Mutating an antibody Fv against a Roseobacteraceae acetyltransferase

The target is an acetyltransferase from Roseobacteraceae: MPDETTQIVTWRPMELDDISSISNWFWNVSDVALFDRGLPVPVSVDTLRETWRSSIAQASRPGAYWFMAERDGTAVGIAGLETVNYIQGDAVLPFFVTEGFRKRGLATAMTVALLDLAFRRLRLHRVTTFYRADNAATARVLEKIGFTEEGRFREAWFVEGDRKDTVIAGILGSEWTTGRDKVIEDLAASCTLSFSPISWNGNPG

The starting Fv, numbered sequentially along each chain: VH: QITLKESGPTLVKPTQTLTLTCTVSGFKLVNYAVNWIRQPPGKALEWLGVIAVFNLLDYNAAFMSRLTITKDNSKNQVVLTMNNMDPVDTATYYCARVDITYFPDYLDYWGQGTLVTVSS VL: DIQMTQSPSSLSASVGDRVTITCKASQDISNFLAWYQQKPGKAPKLLIYDASRRFTGVPDRFSGSGYGTDFTFTISSLQPEDIATYFCQQYDVVPPTFGQGTKLEIK

Co-folded model of the target and the binder:
Amino acid sequence: MPDETTQIVTWRPMELDDISSISNWFWNVSDVALFDRGLPVPVSVDTLRETWRSSIAQASRPGAYWFMAERDGTAVGIAGLETVNYIQGDAVLPFFVTEGFRKRGLATAMTVALLDLAFRRLRLHRVTTFYRADNAATARVLEKIGFTEEGRFREAWFVEGDRKDTVIAGILGSEWTTGRDKVIEDLAASCTLSFSPISWNGNPG
Amino acid sequence: QITLKESGPTLVKPTQTLTLTCTVSGFKLVNYAVNWIRQPPGKALEWLGVIAVFNLLDYNAAFMSRLTITKDNSKNQVVLTMNNMDPVDTATYYCARVDITYFPDYLDYWGQGTLVTVSS
Amino acid sequence: DIQMTQSPSSLSASVGDRVTITCKASQDISNFLAWYQQKPGKAPKLLIYDASRRFTGVPDRFSGSGYGTDFTFTISSLQPEDIATYFCQQYDVVPPTFGQGTKLEIK
Repeated sequence: MPDETTQIVTWRPMELDDISSISNWFWNVSDVALFDRGLPVPVSVDTLRETWRSSIAQASRPGAYWFMAERDGTAVGIAGLETVNYIQGDAVLPFFVTEGFRKRGLATAMTVALLDLAFRRLRLHRVTTFYRADNAATARVLEKIGFTEEGRFREAWFVEGDRKDTVIAGILGSEWTTGRDKVIEDLAASCTLSFSPISWNGNPG
Repeated sequence: QITLKESGPTLVKPTQTLTLTCTVSGFKLVNYAVNWIRQPPGKALEWLGVIAVFNLLDYNAAFMSRLTITKDNSKNQVVLTMNNMDPVDTATYYCARVDITYFPDYLDYWGQGTLVTVSS
Repeated sequence: DIQMTQSPSSLSASVGDRVTITCKASQDISNFLAWYQQKPGKAPKLLIYDASRRFTGVPDRFSGSGYGTDFTFTISSLQPEDIATYFCQQYDVVPPTFGQGTKLEIK
């Protein structure tokens, strides 16, 4: 167990006020294009807050769940479930990790937490994610977790004057049930991160 | 078969530190969250805290200054330490499992509980 | 903290009766509510989660309903082995909190 090299990352529900602290992630077209193909960048903080309002400020059975990972008060990643459909039993899982923290450990851990949210708390049937075909880091994370590539949209992702393919990958609840424990065991054996939650709804823990 | 079992002293003097161990079997502790809950005689259950995957920790604010929860995945043991015990801390203490890594959840399997009495 | 108020605190009923226990949350908790059975000297057992879903191996006579703040637990036809204390738990926010329990006895 790496005591002196272990980094503690706080994992908590995202709040609308968090948008200010991550707004500069959306000033770099290359970084936004890895994460959200739908945002016109650069954008103002006010525009970002409005875009995310419905995803964050929901009070009950929400259509989206977003979480922030922080290190020493600095945001290092976000991940969520979007477009949650309780009738069909599905959702989309986006995530973003800042360049300095783009390690398989953080992205994998966030994805594990969200798959448990999707399949064990929300009782969904499947989770879908999309990524640029040239995003090898995301491809490796998803493969380790057990996502299956289900398709490729040719030239569906415009970035810096180029068109890139969008890869579609999915995982079923039954596949997660079968593979979950090994994914967690493998991550725990190699991960140098430790997580400390903050209370839900802003209440001090 | 999934089991949890609490063990430790049944009598503690005021101001002493309580140490309880939850030993689990039928699942690997590295994959699941273990919660500590107590029930004072004649009162409702009180959630104390949780340790989950990747040593993710949370504590009830009412107790957090006195609580430490640790685990040893290789021994399948979770340890509760509670400092400065007082007679009002007399309760049955339970450990219980949930398979979600972070979020509050229902508790699918419970230990049998152990009564801890705090008195002179 | 979310307070969970359970009614009644005790209940006597005959075998075959329909038994209803309620739980009220001090704020909206969606469907994040579980029901437990605890027999004297035994570990609590999960019966119902997500307000209405039966846990594995739980007999059909046990059911739950509700959303938001008002929740109901029902035993459709009381059996002798159902003597226990029943309690609810919210798991929408930390700390998870519990109802004070309903002691069920057979007449």

All structures and binding outcomes here are computed predictions, and none is measured in an assay.

1. Carrying VL V93S, the binder is predicted to hold the target more strongly than the starting Fv does. In this CDR-L3 position, valine and serine both only graze target W200 and N201. Elsewhere, VH N31 loses its packing with target I184, and VH I100 with target R121. These contacts do not explain the gain. The mutant becomes the parent sequence, the design on which further mutations are made.

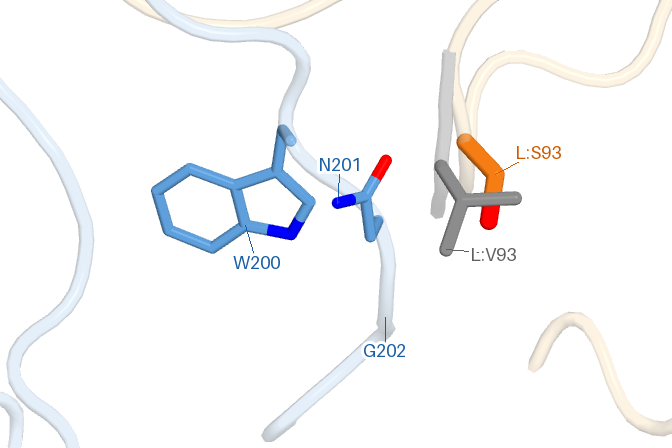
VL V93S beside target W200, N201 and G202, with the old side chain gray, the new one orange and the target's residues blue. Only one of the repeated predictions is pictured each time, with dashes for its possible hydrogen bonds; the discussion ignores those that don't recur across predictions.

2. The VH N31L mutant is expected to bind far less avidly than the parent sequence. The CDR-H1 asparagine makes a backbone hydrogen bond with target R180, rests against D181 and hydrogen-bonds to E185. Leucine touches target D181, I184 and E185 but makes neither bond. This charged helical patch probably needs a polar partner more than added hydrophobic contact, and VH N31 stays.

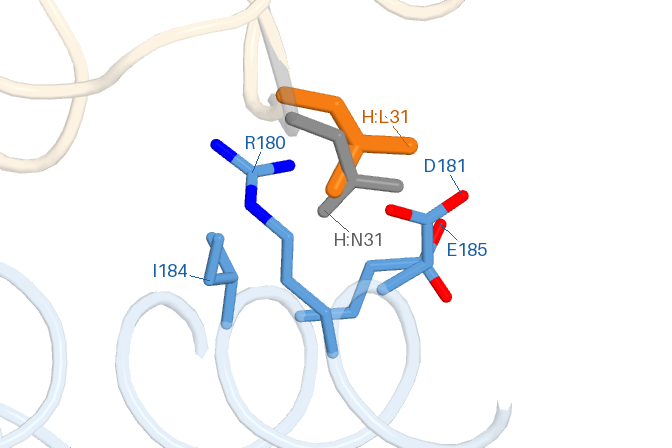
VH N31L with target R180, D181, I184 and E185.

3. With VH L56P, VH Y106S and VL V94K, the modelled complex seems much more loosely bound. In the parent sequence, VH L56 in CDR-H2 lies against target S196 and P197, while VH Y106 in CDR-H3 brushes target R123 and VL V94 in CDR-L3 brushes target W200. The mutant cannot be placed reliably, so its contacts are unknown. Proline can distort a loop, but no single mutation can be blamed, and all three are dropped.

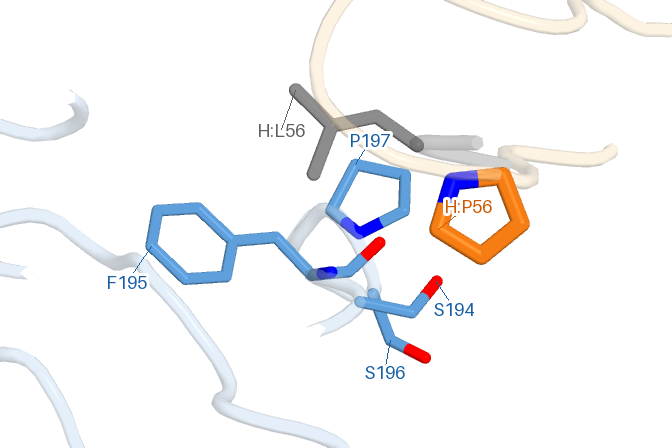
VH L56P, laid onto the parent's pose, with target S194, F195, S196 and P197.

4. It would seem that VH L56F leaves the predicted affinity higher. Where leucine meets target S196 and P197, phenylalanine meets W11 and F195, aromatic residues on the target's strands. Packing a ring against other rings plausibly accounts for the gain. Hydrogen bonds also appear from VH Y102 to the backbone of target A113 and from VL S93 to that of target N201. VH L56F joins VL V93S in the parent sequence.

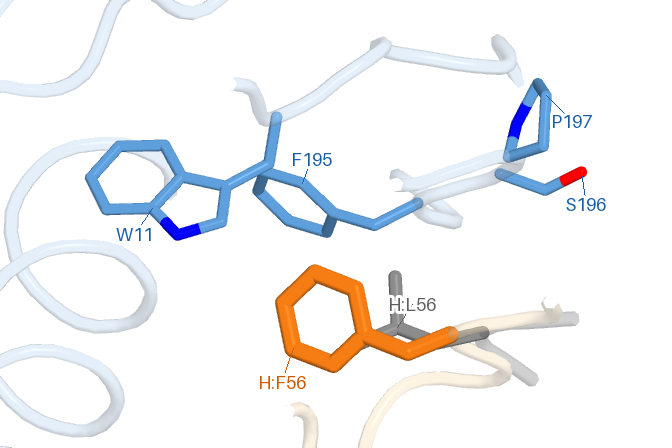
VH L56F with target W11, F195, S196 and P197.

5. VH L57R, VH I100N and VL F32R together give a much poorer predicted binder than the parent sequence. In CDR-H2, the backbone pairing of VH 57 moves from target I198 to F195. In CDR-H3, VH I100 packs against target R120, whereas asparagine only skims D116, R120 and R180. In CDR-L1, VL F32 lies against target R121, and arginine puts a like charge there. Repulsion, lost packing and shifted pairing could each contribute, and the set is discarded.

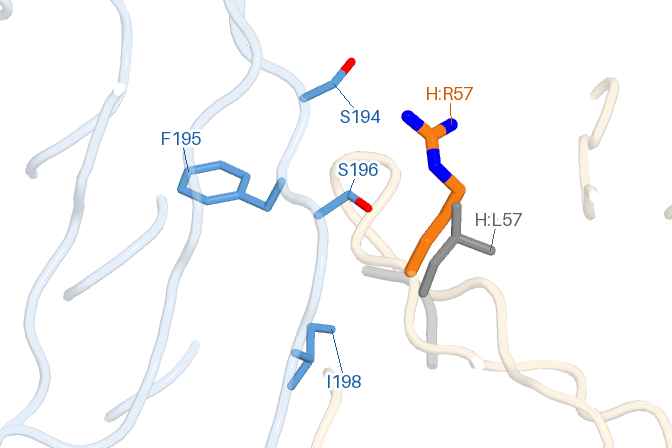
VH L57R with target S194, F195, S196 and I198.

6. Swapped into the parent sequence, VH Y102F leaves predicted binding about the same. The CDR-H3 tyrosine sits among target W11, A113, I198 and W200 and hydrogen-bonds to the A113 backbone. Phenylalanine gives up that bond and touches target W11, A113 and F195. Among other shifts, VH T101 gains hydrogen bonds to target D116, while VH F103 loses contact with target D116 and W200. The hydroxyl appears dispensable, perhaps because gains offset losses. The parent sequence is unchanged.

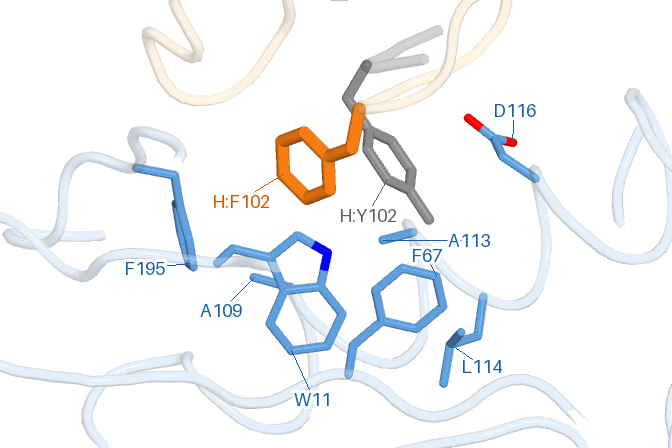
VH Y102F with target residues including W11, F67, A113, D116 and F195.

7. Carrying VH K28V, N55W and Y102V, the binder forms a far weaker predicted interaction than the parent sequence. Beforehand, VH K28 in CDR-H1 makes a salt bridge with target E185, VH N55 in CDR-H2 hydrogen-bonds to target S194, and VH Y102 fills a largely hydrophobic site. No dependable arrangement emerges for the mutant. The missing charge, the bulky tryptophan or the lost ring might be responsible, and none of the mutations is kept.

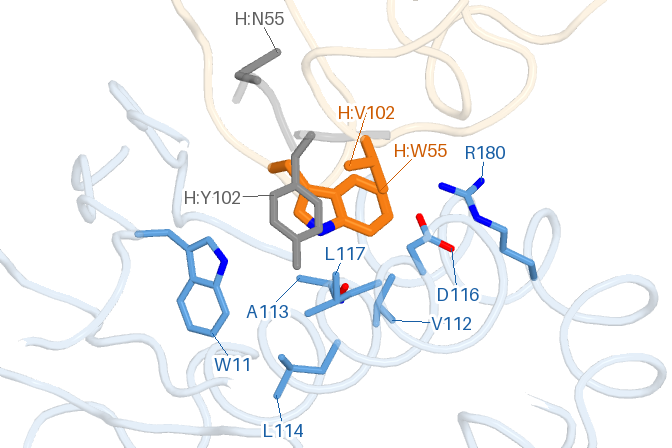
VH Y102V and N55W, laid onto the parent's pose, with target residues including W11, A113, L117 and R180.

8. The VL S93D mutant is predicted to bind much less avidly than the parent sequence. Serine hydrogen-bonds to the backbone of target N201, but aspartate finds no lasting partner. The binder also shifts, separating VH Y102 from target I198, VH F103 from target D116 and VH P104 from target W200. A carboxylate here seems to unsettle CDR-H3 as well as its own loop, so serine stays.

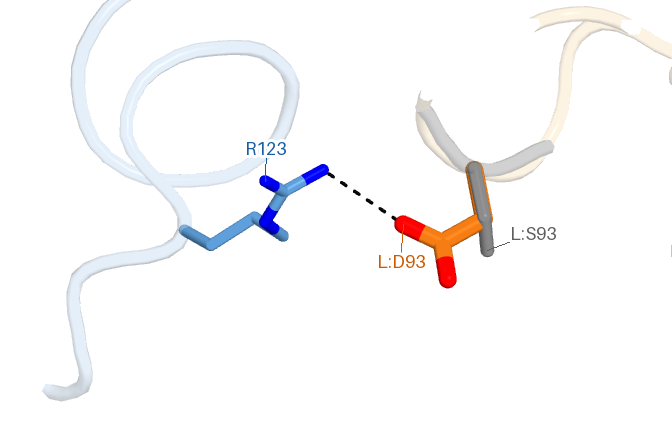
VL S93D, with the parent binder laid onto the mutant's pose and target R123 drawn.

9. With VH F56M, D99G and I100V, the computed complex seems far more loosely bound. Methionine keeps the contact with target W11 but loses F195. Glycine in CDR-H3 makes a backbone hydrogen bond to target R180, but the aspartate's salt bridge with target R120 is gone. Valine still meets that arginine, as isoleucine does. The lost ring and salt bridge are plausible causes, though their effects cannot be separated. The parent sequence stands.

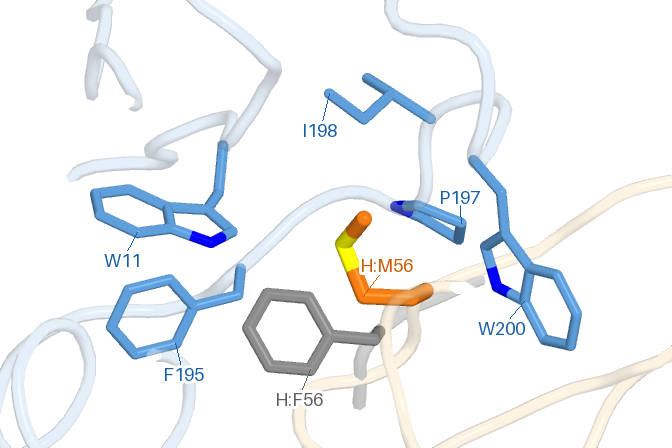
VH F56M with target W11, F195, P197, I198 and W200.

10. It would seem that VL F32Y leaves the modelled affinity much lower. Phenylalanine lies against target R121, and the tyrosine mutant has no trustworthy placement to compare with it. The contacts therefore cannot say why one added hydroxyl costs so much. The mutation is not carried forward.

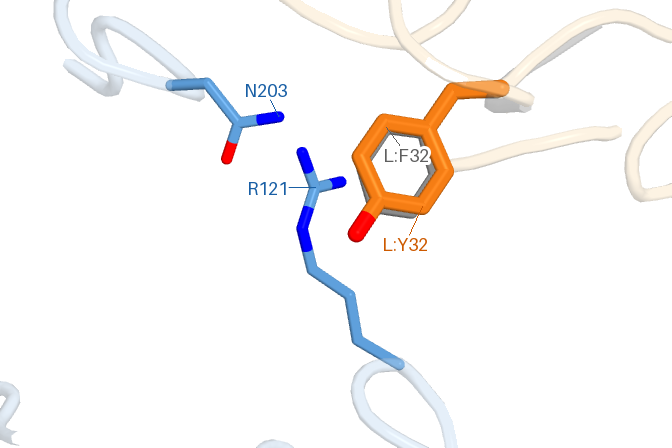
VL F32Y, laid onto the parent's pose, with target R121 and N203.

11. VH N55F, VH Y102F and VL S93V together give a better predicted binder than the parent sequence. VH F55 trades a hydrogen bond with target S194 for packing against it. VH F102 loses the bond to target A113 but keeps the tyrosine's packing partners and adds F67 and L117. VL V93, the starting residue restored, touches target G202 instead of bonding to N201. Elsewhere, VH F54, D58 and T101 gain contact with target I184, I198 and A113, respectively. Broader nonpolar packing may outweigh the lost bonds, but the credit belongs to the combination: alone, VH Y102F is neutral in mutant 6, and serine outperforms valine at VL 93 in mutant 1. All three mutations enter the parent sequence.

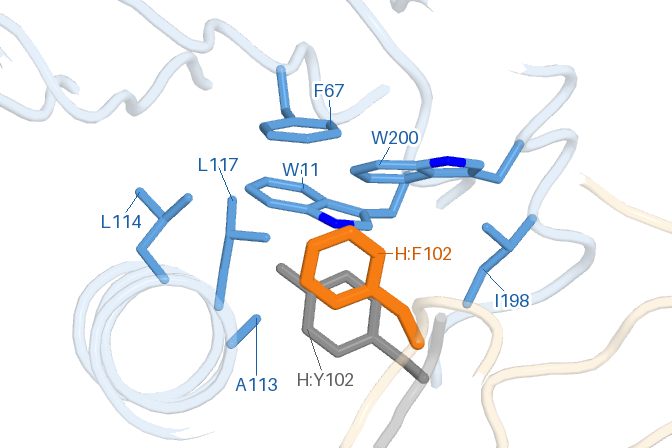
VH Y102F with target W11, F67, A113, L114, L117, I198 and W200.

12. Swapped into this new parent sequence, VL F32Y makes little difference to predicted binding. Tyrosine keeps the ring against target R121 and adds a hydrogen bond to its backbone, while VH F103 gains contact with target R120. An extra bond need not bring a net benefit, and the contrast with mutant 10 suggests that tolerance of the hydroxyl depends on the surrounding sequence. VL F32 is retained.

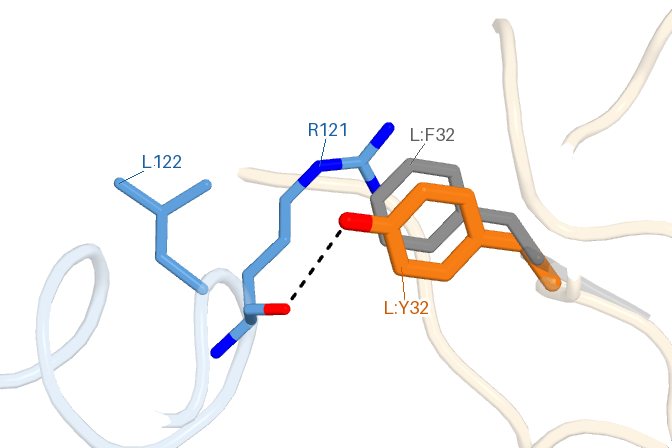
VL F32Y with target R121 and L122.

13. Carrying VL V94G, the binder is predicted to interact far more weakly than the parent sequence. Valine leans on target W200, while glycine makes no consistent contact. Although VH I100 and F103 gain contacts, VH L57 loses its backbone pairing with target I198, and VH F102 parts from target L117 and I198. The valine probably both covers the tryptophan and steadies nearby loops, and it stays.

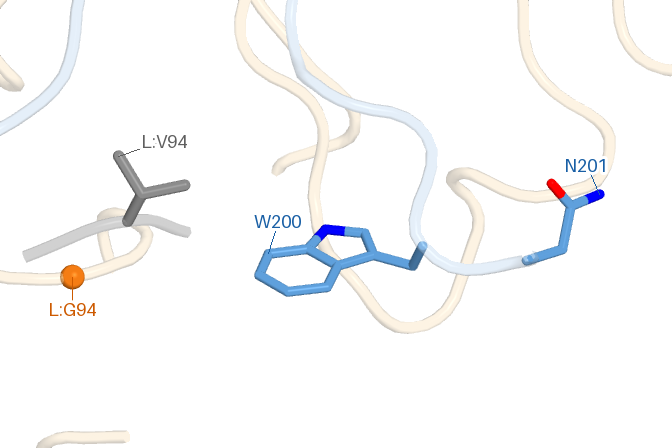
VL V94G with target W200 and N201.

14. The VH D58L mutant is expected to bind less avidly than the parent sequence. The CDR-H2 aspartate touches target I198, and leucine reaches W200 as well. However, VH F54 loses its backbone pairing with target F195, VH F102 leaves target I198 and VH F103 leaves target D116. The local gain appears to come at the expense of the wider fit, so aspartate is kept.

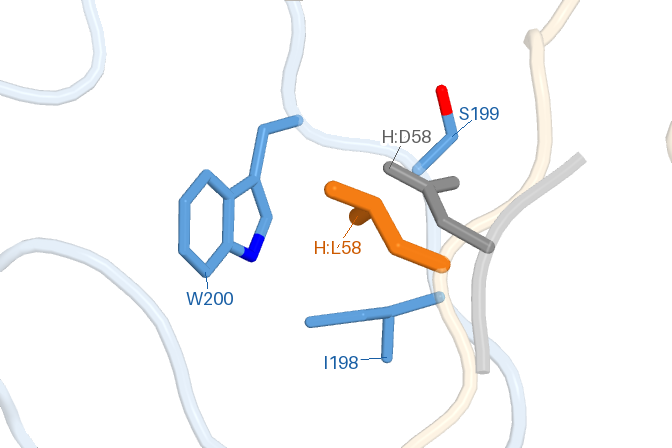
VH D58L with target I198, S199 and W200.

The best design overall is mutant 11, which differs from the start by VH N55F, L56F and Y102F: VH: QITLKESGPTLVKPTQTLTLTCTVSGFKLVNYAVNWIRQPPGKALEWLGVIAVFFFLDYNAAFMSRLTITKDNSKNQVVLTMNNMDPVDTATYYCARVDITFFPDYLDYWGQGTLVTVSS VL: DIQMTQSPSSLSASVGDRVTITCKASQDISNFLAWYQQKPGKAPKLLIYDASRRFTGVPDRFSGSGYGTDFTFTISSLQPEDIATYFCQQYDVVPPTFGQGTKLEIK

It is predicted to bind far better than the starting Fv, with moderate confidence in the modelled interface.

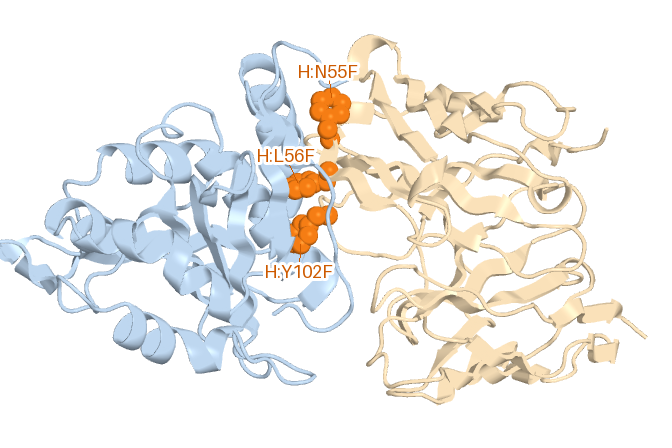
The final complex, with the target pale blue, the binder pale orange and side chains that differ from the start shown as orange spheres.

Against this target, the predictions favor aromatic side chains across the hydrophobic surface formed by target W11, F67, A113, L117, F195, I198 and W200. Phenylalanine at VH 56 has the clearest individual support, while those at VH 55 and 102 help only as part of a combination. VH F54 and F103 also pack broadly, though neither is varied. Valine at VL 94 covers target W200, and the backbones of VH 54 and 57 pair with target F195 and I198.

Around that surface, the predictions favor polar and complementary partners: asparagine at VH 31 near target R180 and E185, and an aromatic ring at VL 32 against target R121. The best model also keeps salt bridges from VH K28 to target E185, VH D99 and D105 to target R120, VL D92 to target R121 and VL D50 to target R123, although none is tested alone.

The predictions disfavor leucine at VH 31 or 58, aspartate at VL 93 and glycine at VL 94. Tyrosine at VL 32 is neutral at best. Proline at VH 56, glycine at VH 99 and positive charges at VL 32 or 94 are suspect, but only on evidence from combined mutations.